# Minibinder variants against ribosomal protein bL25

The target is large ribosomal subunit protein bL25 from Haemophilus influenzae.

Target sequence: MAFKFNAEVRTAQGKGASRRLRHNGQIPAIVYGGSEEPVSIILNHDELNNAQAHESFYSEVITLVIGGKEVAVKVQAMQRHPFKPKLVHIDFKRA

Starting binder sequence: SLERVFEEVKREVARLLREAGFTKYAEKKAELVLGFMNDYVLVGGDVVERGLVESAVRVLDAYQDRPMSEGLKRRLRRPLSRFFREVVRDRRSQ

Predicted structure:
Amino acid sequence: MAFKFNAEVRTAQGKGASRRLRHNGQIPAIVYGGSEEPVSIILNHDELNNAQAHESFYSEVITLVIGGKEVAVKVQAMQRHPFKPKLVHIDFKRA
Amino acid sequence: SLERVFEEVKREVARLLREAGFTKYAEKKAELVLGFMNDYVLVGGDVVERGLVESAVRVLDAYQDRPMSEGLKRRLRRPLSRFFREVVRDRRSQ
């Protein structure tokens, strides 16, 4: 299964931005690795939650569309809520 | 305020990274790990300080081109714990 997600660049890191993510059904993620600067992004929570149910999500190269540009990544880490069935944060490493 | 503590801890984390030779994007990486902690507390709620601080150190280590020393990881815990406590205080005051 080919995984491809639209992502928005995240410009704010404060408490207001964090609360808006929860309110809007969004999940923060970070893209790092390679020679480029780490970038903070926003993804749709339910879309990622559905995709991560497939084991191939964790083994395959994923395409993130960030600012109209395709970025090849792999899941490096997934942070889950300790008590609720929801995702909190995703680490992506550039492939 | 949380905003003031954010800036102070960001600068301290970046300083510790630079002192240890991790200079590439040190301030940005510090900003991002604090954003991670902020998101986790404000979205997740019932979070244990030690566990989250350990996760933050691990995430910050993963941002680097080479592993951080155990000494550096220990030094990072103090400012990250300070930040954690301030986010929790801010959340409780709402």
């Amino acid at each position: 299964m080919a995984f491809k997600f639209n992502a928005e660049v995240r410009t704010a890191q404060g408490k207001g931005a964090s609360r808006r993510l929860r309110h809007n059904g969004q999940i923060p993620a970070i893209v790092y690795g390679g020679s480029e600067e780490p970038v903070s992004i926003i993804l749709n929570h339910d879309e990622l939650n559905n995709a991560q149910a497939h084991e191939s999500f964790y083994s395959e190269v994923i395409t993130l569309v960030i600012g109209g540009k395709e970025v090849a990544v792999k899941v490096q880490a997934m942070q889950r809520h300790p008590f609720k069935p929801k995702l909190v944060h995703i680490d992506f490493k550039r492939a | 305020s949380l905003e003031r503590v954010f800036e102070e801890v960001k600068r301290e984390v970046a300083r510790l990274l630079r002192e240890a030779g991790f200079t590439k994007y040190a301030e940005k990486k510090a900003e991002l790990v604090l954003g991670f902690m902020n998101d986790y507390v404000l979205v997740g709620g019932d979070v244990v300080e030690r566990g989250l601080v350990e996760s933050a150190v691990r995430v910050l280590d993963a941002y680097q081109d080479r592993p951080m020393s155990e000494g550096l990881k220990r030094r990072l815990r103090r400012p990250l714990s300070r930040f954690f406590r301030e986010v929790v205080r801010d959340r409780r005051s709402q």

Nothing here is measured experimentally; all structures and binding effects are computational predictions.

Step 1. Predicted affinity after changing binder Arg58 to Thr turns out lower. In the starting design, which serves as the first template, this helix 3 arginine only grazes target Ala77 and Gln79. The threonine cannot be placed reliably, so the contacts do not explain the loss. Arg58 stays.

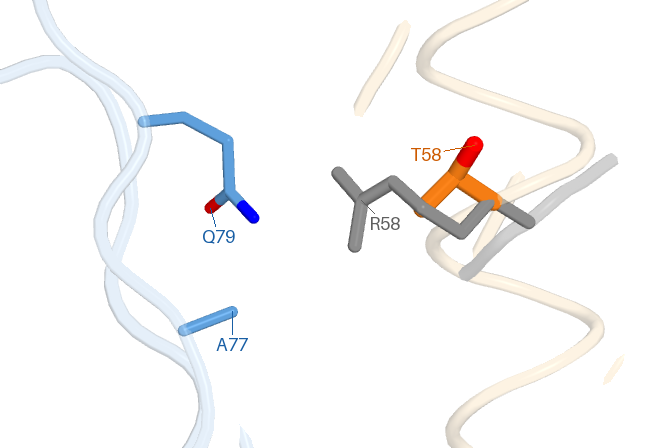
Arg58 to Thr near target Ala77 and Gln79, with the old side chain in gray, the new one in orange and target residues in blue. The close-ups each come from a single predicted structure, whose polar contacts are dashed; the description keeps to bonds found in a majority of the models.

Step 2. Introducing Asp90 to Glu into the binder keeps its predicted affinity about the same. Either acid at this helix 4 position lies against target Lys15 and forms a salt bridge with it. The flexible lysine can probably accommodate the extra methylene. The template keeps Asp90.

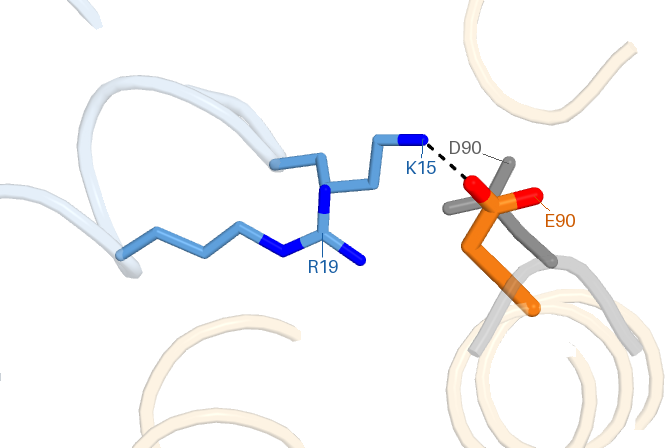
Asp90 to Glu, with target Lys15 and Arg19.

Step 3. The Tyr40 to His variant is set against the template, and its modelled binding is essentially indistinguishable. In helix 2, the tyrosine rests on target Val88, whereas the histidine meets target His89 and the binder shifts. Binder Leu42 leaves target Lys15 and Ser18 and loses its backbone hydrogen bond to target Arg22. In exchange, binder Asp39 makes a backbone hydrogen bond to that arginine, and binder Val43 reaches target Arg19. These changes may cancel out, and Tyr40 is retained.

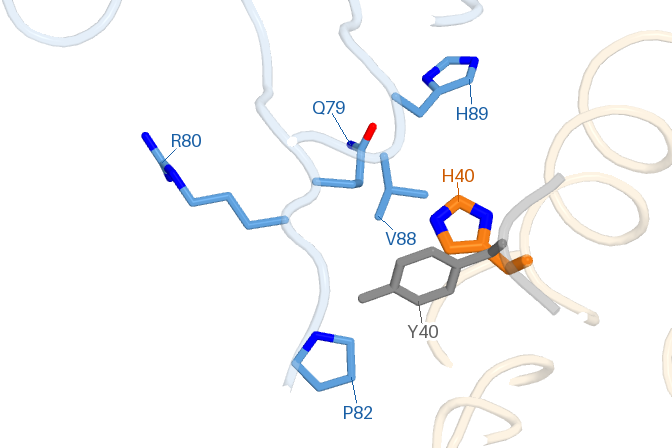
Tyr40 to His, with target Gln79, Val88 and His89.

Step 4. The predicted interaction between the target and the Asp39 to Val variant suffers. Binder Asp39, in helix 2, forms a salt bridge with target Arg10, hydrogen bonds to target Ser18 and sits against target Pro28. The valine's position is uncertain, but its side chain can supply neither charge nor hydrogen bonds, a likely reason for the decline. Asp39 stays.

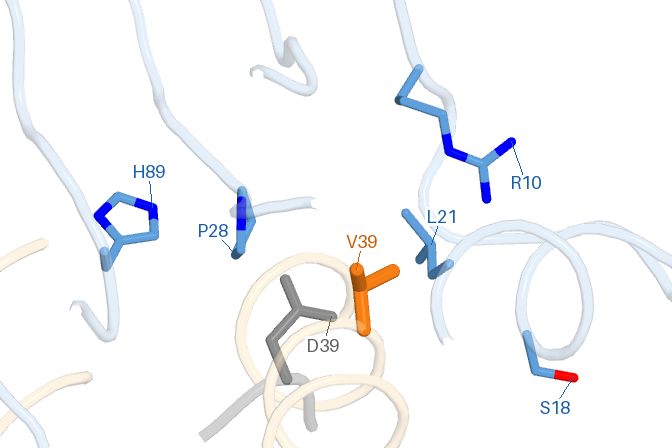
Asp39 to Val, with target Arg10, Ser18 and Pro28.

Step 5. Relative to the template, Lys29 to Leu together with Gly35 to Asn seems to leave predicted complex formation unaffected. Both sites are in helix 2, where Lys29 leans on target Pro38 and Gly35 is marginally in contact with target Gln13. Neither new side chain is modelled with confidence, so their contacts are unknown, as are their separate effects. Neither is carried forward.

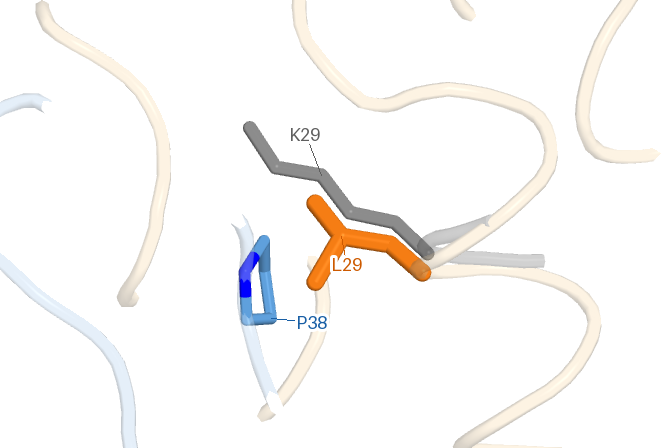
Lys29 to Leu beside target Pro38, with the variant overlaid on the earlier design's pose.

Step 6. Computed affinity following Tyr63 to Met turns out much higher. The tyrosine, in helix 3, contacts target Ile30 and Tyr32, while the methionine keeps only Tyr32. Elsewhere, binder Lys24, Leu32 and Val43 gain contact with target Ser35, Val39 and Val88, respectively, and binder Gly44 loses a backbone hydrogen bond to target His81. A slim, flexible side chain in place of a rigid ring may let the surrounding surfaces settle together better. This variant becomes the template.

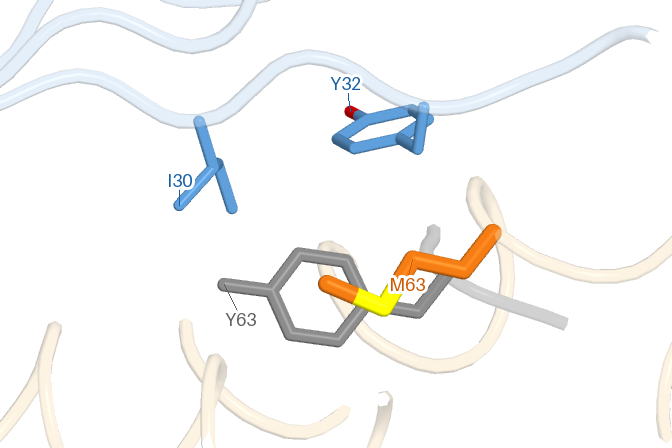
Tyr63 to Met, with target Ile30 and Tyr32.

Step 7. Introducing Tyr25 to Phe leaves the binder's expected affinity about where it was. From this loop position, either ring lies along target Glu36, Glu37 and Pro38, which suggests that the hydroxyl adds little. The template keeps Tyr25.

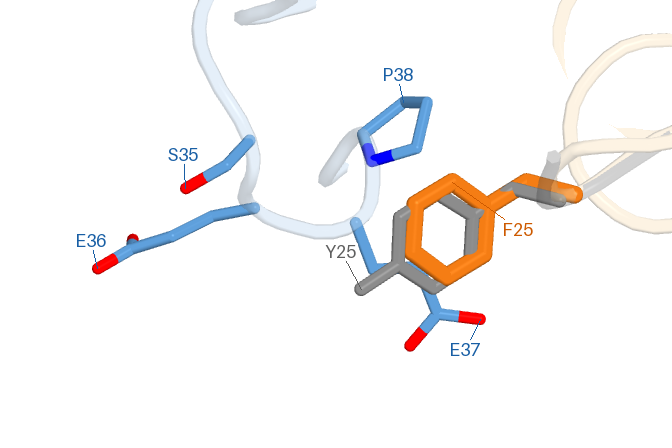
Tyr25 to Phe, with target Ser35, Glu36, Glu37 and Pro38.

Step 8. Set against the template, the Asp39 to Ile variant is predicted to bind less well. Isoleucine touches target Ser18 and Pro28, but the salt bridge to target Arg10 and the hydrogen bond to Ser18 are gone. A new backbone hydrogen bond between binder Val43 and target His81 does not make up the difference. Nonpolar bulk appears to be a poor replacement for the carboxylate, and Asp39 remains.

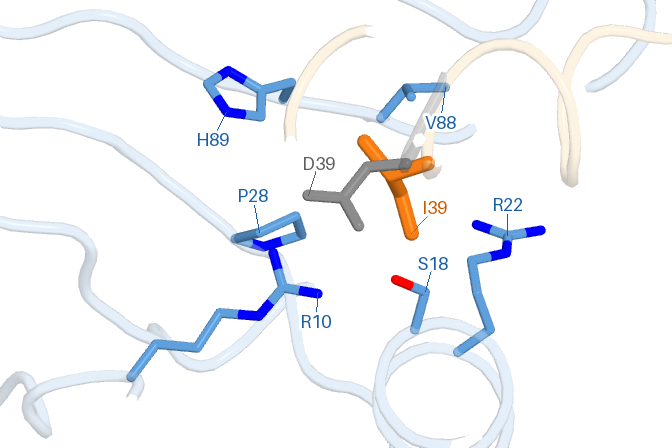
Asp39 to Ile, with target Arg10, Ser18 and Pro28.

Step 9. The modelled interaction between the target and the Met63 to Phe variant suffers greatly. Phenylalanine contacts target Ile30 and Tyr32, as the original tyrosine does. Binder Val43 also gains a backbone hydrogen bond to target Lys86, and binder Val47 reaches target Pro82 and Phe83, so added contacts need not mean a better design. Since both aromatic residues fare much worse than methionine, the ring is a likelier culprit than the tyrosine hydroxyl. Met63 stays.

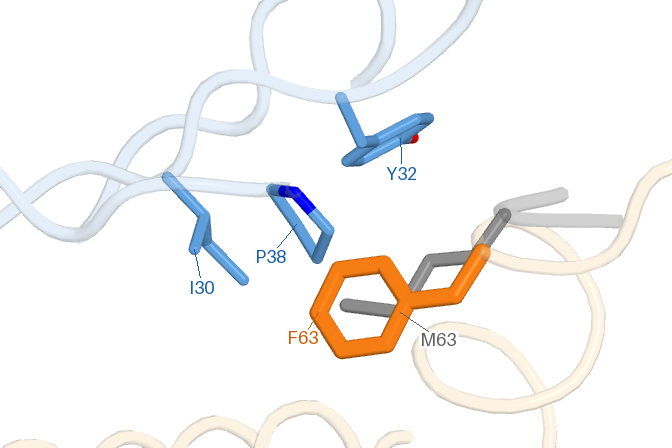
Met63 to Phe, with target Ile30, Tyr32 and Pro38.

Step 10. Relative to the template, Ala62 to Val is predicted to strongly disfavor complex formation. Both residues at this helix 3 site sit against target Tyr32, so the contacts alone do not account for the drop. There may be room for a methyl group but not a branched side chain, and valine is also less suited to a helix. Ala62 is retained.

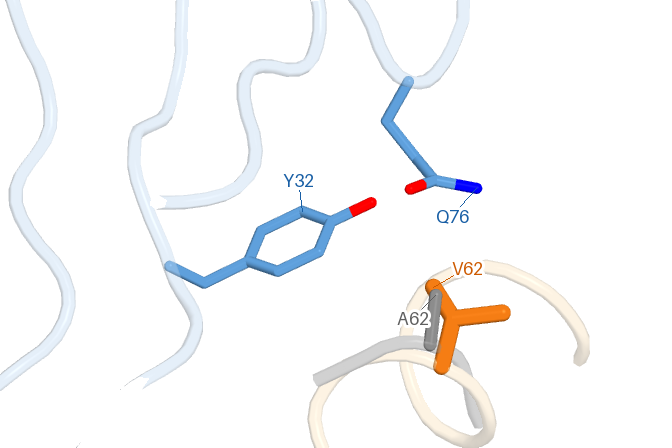
Ala62 to Val, with target Tyr32 and Gln76.

Step 11. Predicted affinity following Asp39 to Thr turns out lower. Threonine preserves the hydrogen bond to target Ser18 and the contact with target Pro28, but lacks the salt bridge to target Arg10. Taken with the valine and isoleucine results, this points to the negative charge as the important feature, although all three replacements are also beta-branched and may strain helix 2. The template keeps Asp39.

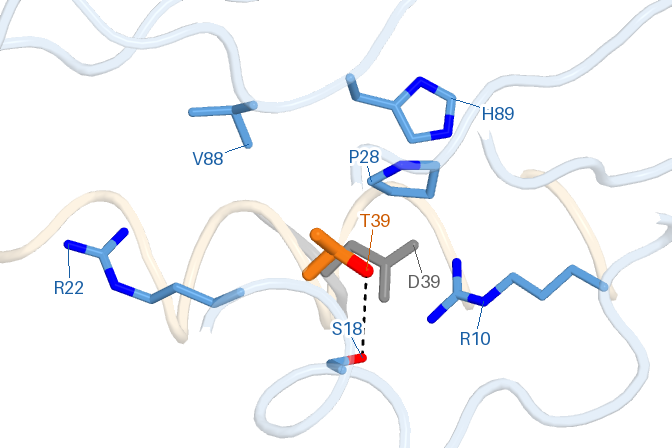
Asp39 to Thr, with target Arg10, Ser18 and Pro28.

Step 12. Introducing Met63 to Ile into the binder sharply lowers its computed affinity. Isoleucine still meets target Tyr32, but binder Leu32 loses contact with target Ile30. Hydrophobicity alone thus seems insufficient at position 63. Methionine's unbranched chain may fit where both rings and a branched side chain disturb nearby packing, and it stays in the template.

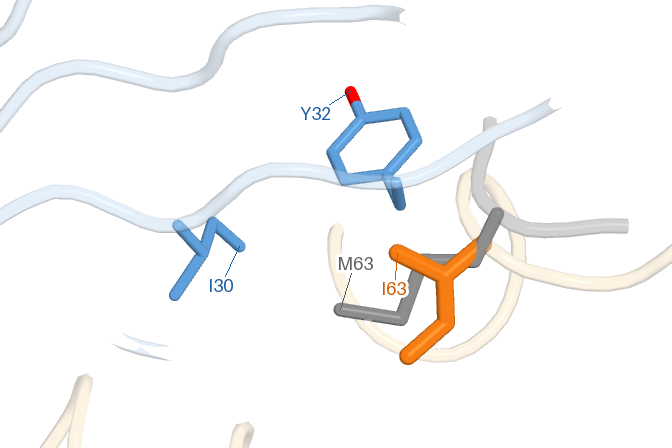
Met63 to Ile, with target Ile30 and Tyr32.

Step 13. The Tyr40 to Phe variant is compared with the template, and its predicted binding is about equal. In the current template the tyrosine rests against target Gln79 and Val88, and phenylalanine does the same. The hydroxyl appears dispensable, and the earlier histidine result suggests some latitude in the type of ring. Tyr40 remains.

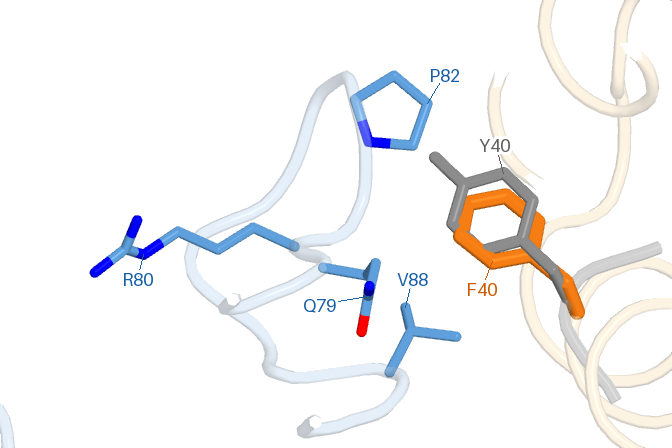
Tyr40 to Phe, with target Gln79 and Val88.

Step 14. The computed interaction between the target and the Gly44 to Val variant benefits. Glycine at this helix 2 position hardly reaches target Pro82, whereas valine nestles against both that proline and target His81. The added nonpolar side chain probably covers surface that glycine leaves open. Val44 joins Met63 in the template.

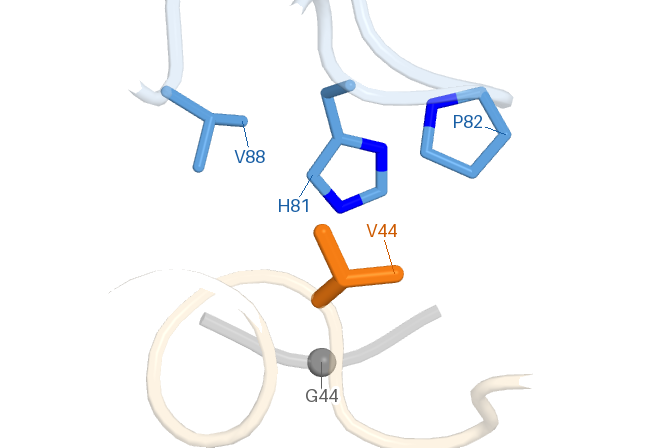
Gly44 to Val, with target His81, Pro82 and Val88.

Step 15. Relative to the template, Lys24 to Gly seems to leave modelled complex formation unaffected. This loop lysine only brushes target Gly34 and Ser35, and glycine makes no consistent contact. Binder Asp90 also loses its packing against target Lys15. Neither loss appears to matter much, and Lys24 is kept.

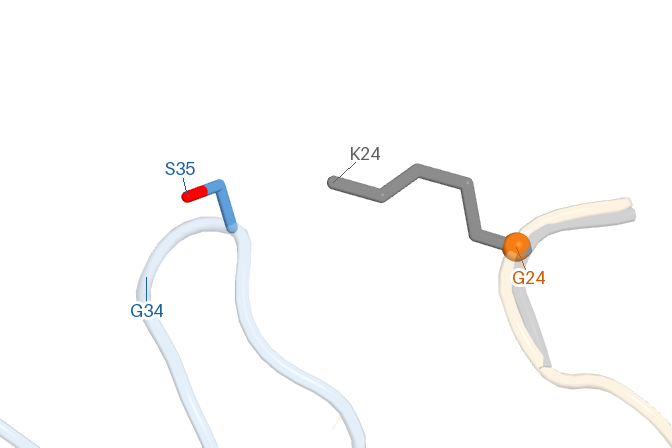
Lys24 to Gly, with target Gly34 and Ser35.

Step 16. Expected affinity following Phe36 to Asn together with Gln94 to Tyr turns out lower. In helix 2, Phe36 lies against target Gln79 and His89; asparagine keeps the His89 contact and adds a hydrogen bond to it, but gives up Gln79. At the binder's C-terminus, Gln94 touches target Lys15 and Arg19 and hydrogen bonds to the latter, while tyrosine only skims Lys15. Packing is also lost between binder Val44 and target His81, and between binder Asp90 and target Lys15. Removing the Phe36 ring is a plausible cause, but the two effects cannot be separated. Neither substitution is kept.

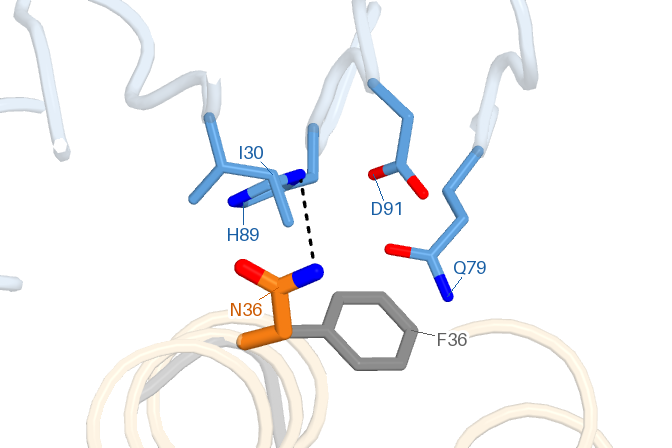
Phe36 to Asn, with target Ile30, Gln79, His89 and Asp91.

Step 17. Introducing Gln94 to Ile keeps the binder's predicted affinity roughly level. Isoleucine makes no lasting contact, giving up the glutamine's interactions with target Lys15 and Arg19. Binder Asp90 meanwhile trades its packing against Lys15 for a backbone hydrogen bond to it. Either the terminal contacts contribute little or this exchange offsets them. Gln94 stays.

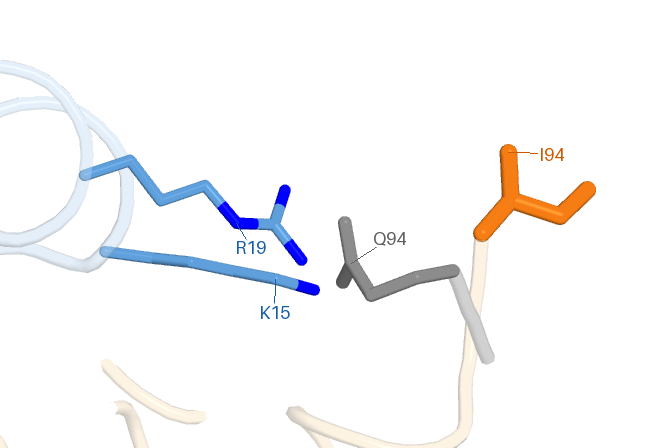
Gln94 to Ile, with target Lys15 and Arg19.

Step 18. The Val59 to Leu variant is set against the template, and its computed binding is much the same. Both side chains at this helix 3 position touch target Asp91. A larger hydrocarbon offers no partner for that residue's charge, which may be why nothing is gained. Val59 remains in the template.

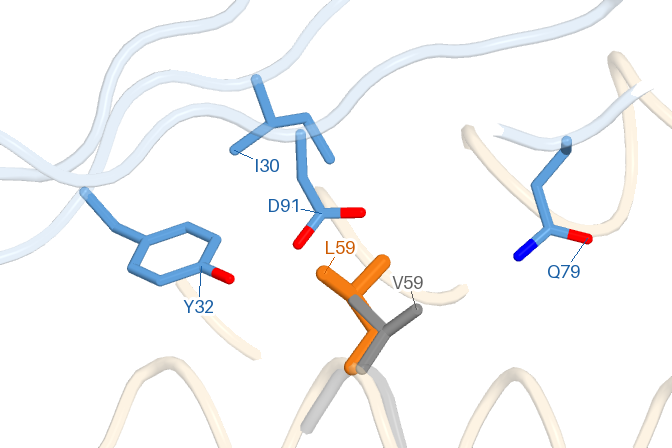
Val59 to Leu, with target Ile30, Tyr32, Gln79 and Asp91.

Step 19. The predicted interaction between the target and the variant combining Ser55 to Glu with Val59 to Lys benefits. Both sites lie in helix 3. Ser55 has no stable target contact, while glutamate reaches target Gln79 and hydrogen bonds to it. Lys59 keeps the valine's contact with target Asp91, adds a salt bridge to it and also hydrogen bonds to Gln79. Binder Asp90 loses its packing against target Lys15. The new polar network probably explains the gain, though neither substitution is tested alone. Both are carried forward.

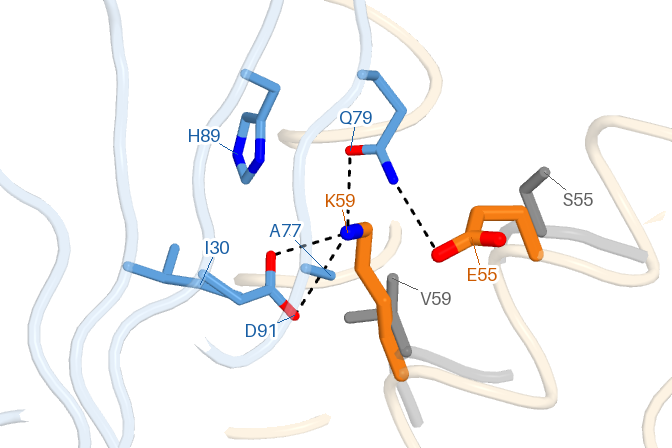
Ser55 to Glu and Val59 to Lys, with target Gln79, His89 and Asp91.

The best design overall is the variant from step 19, which differs from the start by Gly44 to Val, Ser55 to Glu, Val59 to Lys and Tyr63 to Met. It is predicted to bind far better than the starting design, and its interface is modelled with confidence.

Final binder sequence: SLERVFEEVKREVARLLREAGFTKYAEKKAELVLGFMNDYVLVVGDVVERGLVEEAVRKLDAMQDRPMSEGLKRRLRRPLSRFFREVVRDRRSQ

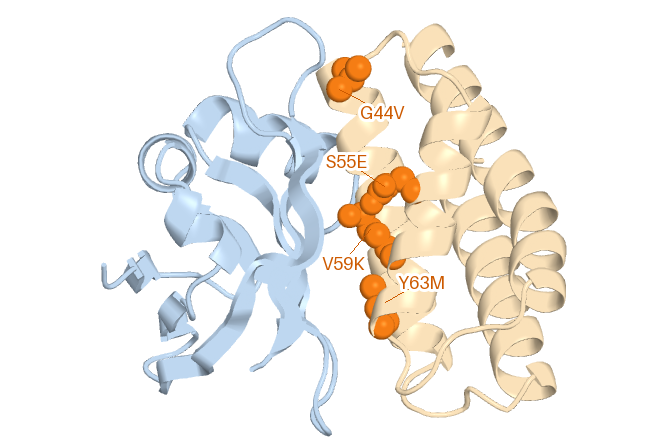
The whole final complex, with the target in pale blue, the binder in pale orange and the side chains that differ from the start as orange spheres.

The predictions favor a binder that engages bL25 mainly through helices 2 and 3. The largest effects arise opposite target Tyr32, where the preferred residues are a small alanine at binder position 62 and a flexible, unbranched methionine at 63. Valine at 62, and tyrosine, phenylalanine or isoleucine at 63, carry large predicted penalties. On the same helix, Glu55 and Lys59 are favored as a pair, giving polar partners to target Gln79 and Asp91, whereas simply enlarging the nonpolar residue at 59 brings no gain.

On helix 2, the predictions favor aspartate at position 39, facing target Arg10 and Ser18. Neutral, beta-branched replacements are best avoided, even one that keeps the hydrogen bond. Valine is preferred to glycine at 44, against target His81 and Pro82. Binder Leu32 and Phe36 supply nonpolar contact around target Ile30 and His89 and are reasonable to retain, although Leu32 is never varied and Phe36 changes only alongside another substitution.

Other binder positions appear more permissive: 25 accepts phenylalanine, 40 accepts phenylalanine or histidine, 90 takes either acid, and 24 and 94 can give up their target contacts with little change in predicted binding.